# Fitting a minibinder to a DUF3244 domain

The starting design was a 94-residue minibinder that laid a five-stranded sheet against a DUF3244 domain-containing protein from a Chitinophagales bacterium.

Target: MKFFSTLCALFLSVLFSRAQTKILDSFIDWPSGNLTVFLSDSLPVQSVQILIGSAPDSSDLSNQTFSLGTNLTEADNMLILPIGSFSHGDYYMDILVTVEGNTVAEMEYKATYSN

Starting binder: DIQFFNGFAVKIVEAGGQTYTLGAKAVKDEDDPDRLLARLIATNSDPAAPPVVAYIYLDEDDEEALEAFLEAIPEELVEDMLELYELALELARQ

Every structure and binding effect described here is a computational prediction, not a measurement.

The binder's sheet crossed the target strand running from L24 to D29. Binder residues F5, F8, V10, T21 and I41 surrounded the target's F27. On one side, the binder's K25 and R39 formed salt bridges with target D25; on the other, its T21 and T43 hydrogen-bonded to target D29. The binder's fifth strand covered target F38 and M78.

A script chose the replacements, and each mutant was built on the running best and compared with it.

## The rim and the F27 patch

The first mutant was I12E + E30M. Binder I12, on strand 2, had rested against target P31, while E30, in a loop, had paired with target K22. In our computational screen, the combination was predicted to weaken binding greatly. No reliable pose emerged. Putting a charge against proline and removing a salt bridge could both be costly, but their effects could not be separated.

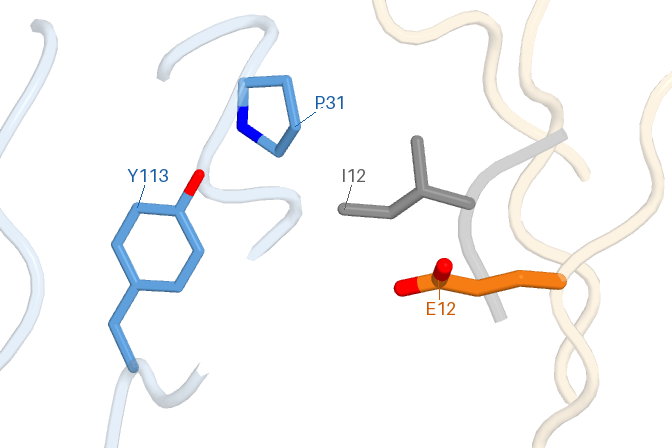
I12E near target P31 and Y113, with the old side chain in gray, the new one in orange and target residues in blue. In every panel, a dashed line is a polar contact in that particular model; the description keeps to bonds found in a majority of the models.

F8Y + G23A changed binder F8, which lay on target D25 and F27 from strand 2, and G23, which grazed F27 from strand 3. The predicted binding verdict: worsened. The model could not place this binder with confidence. Both replacements added atoms near F27, so crowding is one possibility.

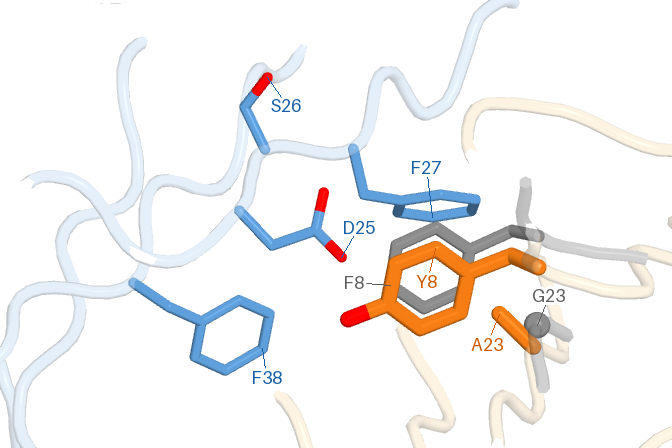
F8Y + G23A, with target D25, S26, F27 and F38.

Next came F5A + N6V + N44L. On strand 1, binder F5 had touched target F27 and I28. The loop residue N6 had hydrogen-bonded to target D25 and S26 and leaned on Y109, while N44 only brushed target D29 and S32. This variant was a drop, predicted to bind far worse. It had no dependable pose. Valine cannot make asparagine's side-chain hydrogen bonds and alanine covers little surface, and either may have mattered.

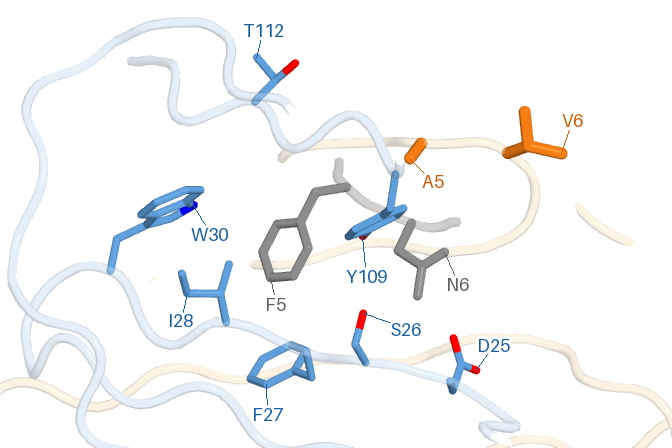
F5A + N6V laid onto the earlier pose, with target residues including D25, S26, F27 and I28.

## Strands 4 and 5 and nearby loops

R39K + T43V altered the binder's strand 4, where R39 paired with target D25 and T43 hydrogen-bonded to target D29. When assessed, the binder was predicted to underperform the running best by a wide margin. Its placement was uncertain. Lysine keeps the charge and valine keeps roughly the shape of threonine, so the size of the loss has no clear explanation.

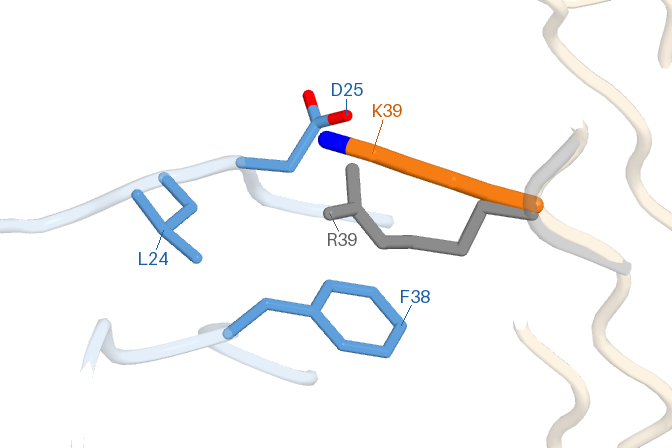
R39K laid onto the earlier pose, with target L24, D25 and F38.

A38V + T43I replaced that same threonine along with binder A38, which had no lasting target contact. The screen predicted stronger binding, and this became the running best. V38 stayed clear of the target, while I43 packed against target F27 and D29. Binder S45 picked up a hydrogen bond to D29 and V52 reached target M78, although Q3, P51 and V53 each lost contact somewhere. The new bond may have covered for the threonine's, and valine may have steadied the strand.

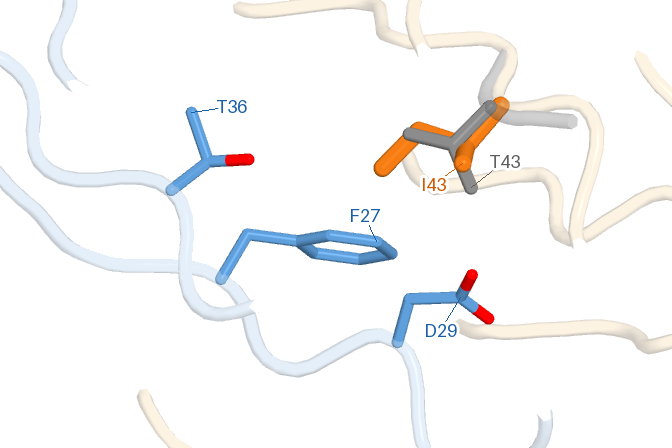
T43I, with target F27, D29 and T36.

I43T + Y55F then reversed the isoleucine, which lay on target F27 and D29, and removed the hydroxyl from binder Y55, which lay on target F38. The predicted verdict: improved, so both replacements were carried forward. T43 kept the packing and regained its hydrogen bond to D29, and F55 stayed on F38. Binder P51 returned to target I80, V53 settled on F38 and E30 met L24, while R39 left F38 and V52 left M78. Threonine plausibly suited a site that is partly aromatic and partly acidic, though F55 may share the credit.

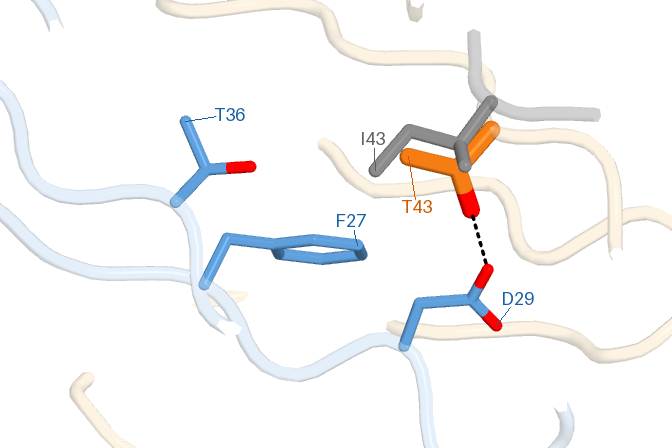
I43T, with target F27, D29 and T36.

P47D + L58I changed binder loop residues that had no consistent contact with the target. The variant was a keeper, predicted to bind better, and it became the running best. Neither new side chain engaged the target, and binder E30 lost its salt bridge to target K22. The contacts do not explain the gain.

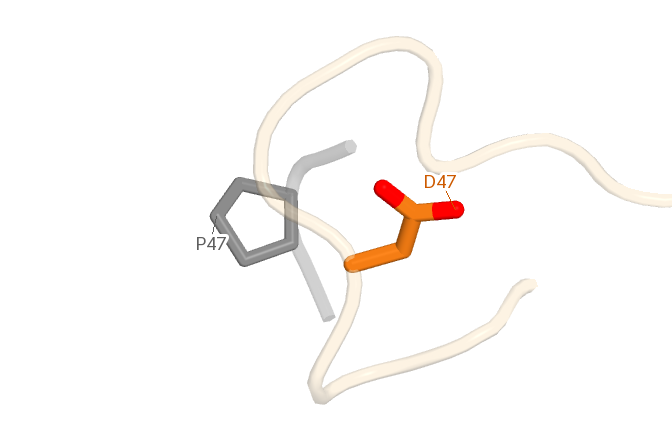
P47D, with no target residue close enough to be drawn.

## The acidic pair, D25 and D29

In D1E + R39Y + S45E, binder D1 had been clear of the target, R39 had paired with target D25, and S45 had hydrogen-bonded to target D29 while touching P31. The binder was predicted to fall far short of the running best. No trustworthy pose was found. Electrostatics is a likely reason, since the mutant removed a positive charge beside one aspartate and added a negative charge beside the other.

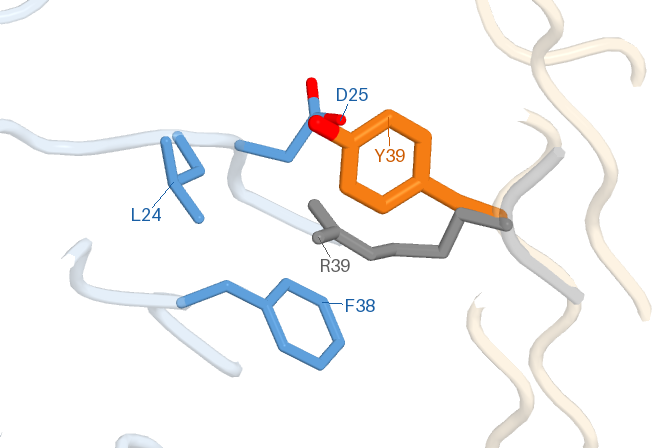
R39Y laid onto the earlier pose, with target L24, D25 and F38.

F8Y + T43Q + S45A involved both aspartates as well. Binder F8 had lain on target D25 and F27, T43 by now simply packed on D29, and S45 hydrogen-bonded to it. The screen predicted much weaker binding. Y8 added a hydrogen bond to D25, Q43 stayed against D29, and binder P50 reached target I80. A45 still touched target P31 but could not bond to D29. That missing bond is a suspect, as is the tyrosine, which had also appeared in an earlier loss.

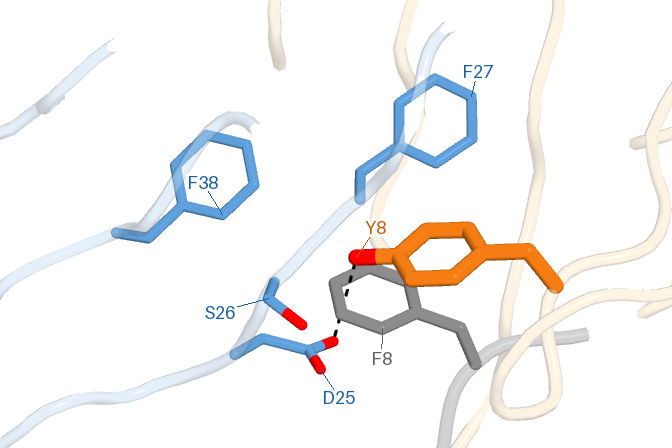
F8Y, with target D25, S26, F27 and F38.

F8R + K25H exchanged the binder's ring on target D25 and F27 and its lysine paired with D25. The predicted verdict: worsened. R8 formed a salt bridge with D25 and a hydrogen bond to the backbone of target S26, but left F27. H25 offered D25 a hydrogen bond in place of a salt bridge. Binder F5 slid from target F27 and I28 to T112, N6 lost the S26 backbone, and R39 gained the L24 backbone. The new polar contacts apparently did not repay the lost packing.

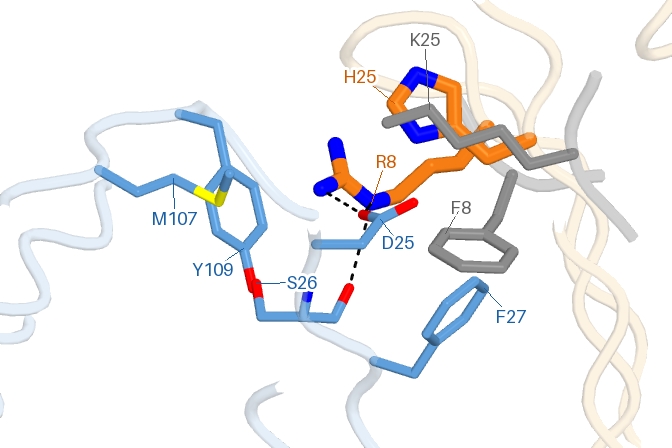
F8R + K25H, with target residues including D25, S26 and F27.

## Strand 1 and its neighbors

F5W + T21K changed binder F5, then nestled among target F27, I28, W30 and A111, and T21, which touched F27 and hydrogen-bonded to D29. This variant was a drop, with far poorer predicted binding. The model settled on no convincing pose. Lysine might seem a good partner for D29, but both new side chains were larger and may have overfilled the space around F27.

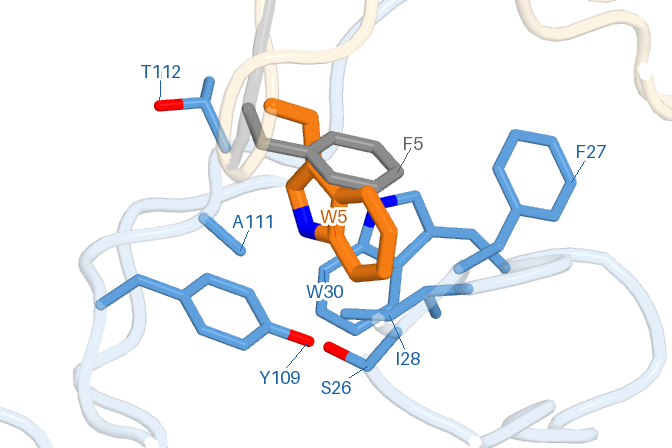
F5W laid onto the earlier pose, with target residues including F27, I28, W30 and A111.

In N6Y + F55R, binder N6 had hydrogen-bonded to the side chain and backbone of target S26 and touched Y109, while F55 had rested on target F38. On assessment, the binder was predicted to trail the running best badly. It could not be placed reliably. Tyrosine probably could not reproduce asparagine's short-range bonds, and arginine brought a charge to a hydrophobic patch.

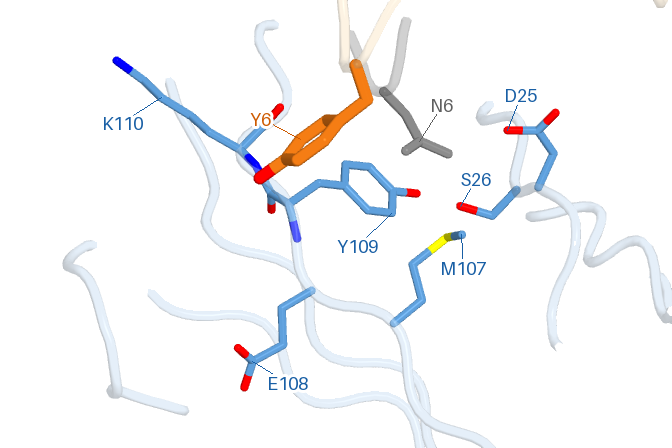
N6Y laid onto the earlier pose, with target residues including D25, S26 and Y109.

F5M + F8L swapped both binder phenylalanines that touched target F27 for non-aromatic hydrophobes. The screen predicted weaker binding. M5 kept its predecessor's partners, but L8 held only F27 and let go of target D25. Binder N6 also lost the S26 backbone, and T21 no longer packed on D29. Leucine may be too small to span the surface that the ring at position 8 covered.

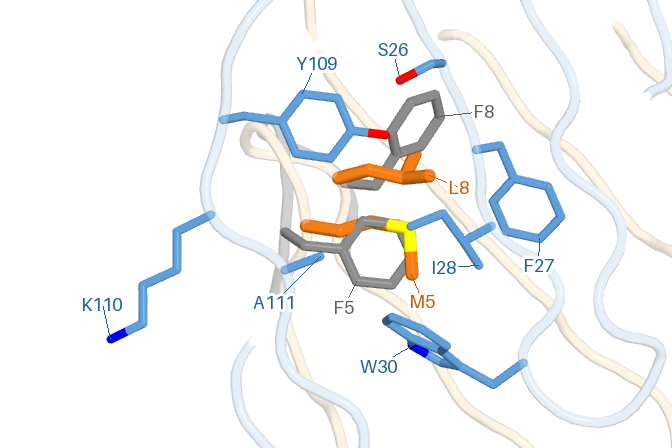
F5M + F8L, with target residues including F27, I28, W30 and A111.

N6D + F8Y + F55W changed the binder's hydrogen-bonding partner for target S26, its ring on D25 and F27, and its ring on F38. The predicted verdict: worsened. Y8 again bonded to D25, and W55 reached target M78 as well as F38. D6 kept target Y109 but lost the S26 bonds and put a negative charge near D25. Repulsion there likely outweighed any added contact, although the tyrosine remained a suspect too.

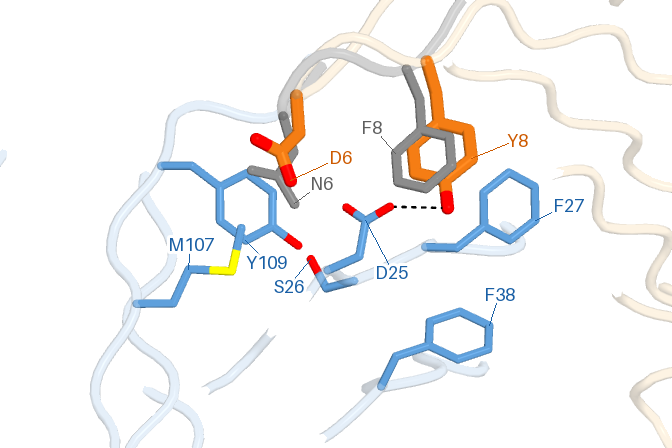
N6D + F8Y, with target residues including D25, S26, F27 and Y109.

F5A + T19L + R39Y replaced binder F5 (on target F27, I28, W30 and A111), T19 (on P31) and R39 (paired with D25). It was a drop, predicted to bind much worse. A5 touched only A111, L19 stayed on P31, and Y39 lay against D25 without a salt bridge. The mutant seems to have given up packing and charge pairing with nothing in return.

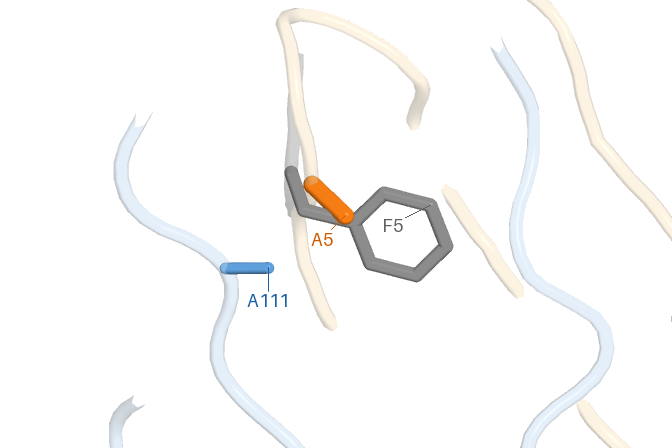
F5A near target A111, with the old binder laid onto the new pose.

Q3V + F5N + T43Q changed the same F5, along with binder Q3, which skimmed target Y113, S114 and N115, and T43, which lay on target D29. This binder was predicted to outperform the running best, and it took over. V3 packed on target T112. N5 packed on A111 and T112 and hydrogen-bonded to the T112 backbone, while Q43 stayed on D29. Strand 1 appears to have traded its hydrophobic perch for a specific hold on the target's C-terminal strand, which alanine's side chain could not provide. No single replacement can be credited, but Q43 was evidently tolerable with S45 in place.

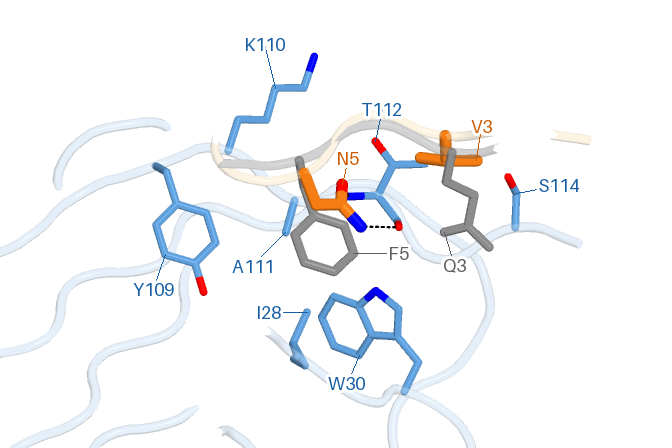
F5N + Q3V, with target residues including W30, A111, T112 and S114.

V10W + R39K altered binder V10, by then only grazing target F27, and R39, paired with target D25. The screen predicted essentially unchanged binding, so the running best stayed. W10 packed on target F27 and W30 and hydrogen-bonded to the I28 backbone, K39 kept the salt bridge, and binder I12 lost target Y113. Gains and losses may have cancelled. Lysine could serve at position 39 here, which suggests the earlier R39K + T43V loss depended on the valine or its surroundings.

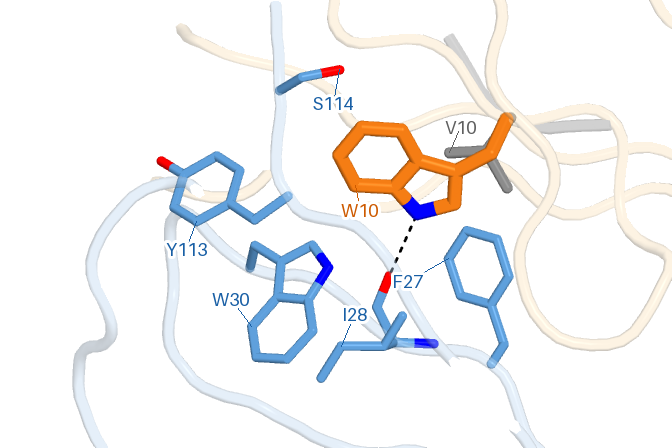
V10W, with target residues including F27, I28, W30 and Y113.

## The whole interface

The best design carried Q3V + F5N + A38V + T43Q + P47D + Y55F + L58I. It was predicted to bind far better than the start, with a confidently modelled interface.

Final binder: DIVFNNGFAVKIVEAGGQTYTLGAKAVKDEDDPDRLLVRLIAQNSDDAAPPVVAFIYIDEDDEEALEAFLEAIPEELVEDMLELYELALELARQ

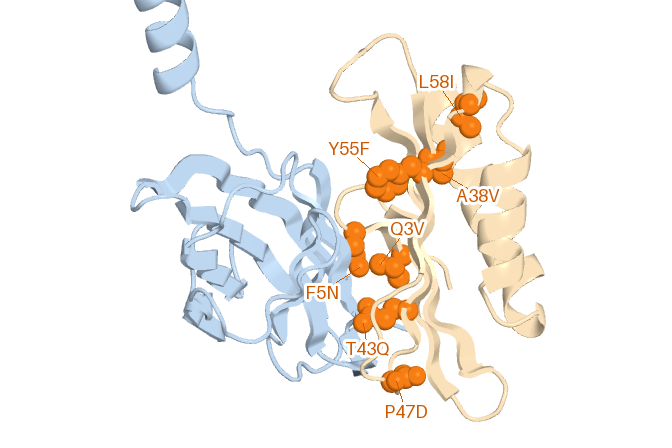
The final complex, with the target in pale blue, the binder in pale orange and side chains that differ from the start as orange spheres.

Because replacements always came in groups, the lessons are patterns rather than proofs. The predictions favor a snug cover over target F27, supplied by binder F8, T21 and I41. Every mutant that replaced F8 lost ground, even when tyrosine or arginine added polar contacts.

At target D25, they favor positive partners, with lysine at binder position 25 and arginine or lysine at 39, and a neutral asparagine at 6 to bond with D25 and the S26 backbone. At target D29, they favor small hydroxyl side chains at binder positions 21 and 45, while position 43 accepted threonine, isoleucine or glutamine in the right company.

Around the rim, the favored design set binder V3 and N5 against target T112, I12 and T19 against P31, I41 and V53 against F38, and P50 and P51 against the patch formed by M78 and I80. The predictions argue against acids beside either aspartate, losing the positive charge at binder position 39, and placing charges against target P31 or F38.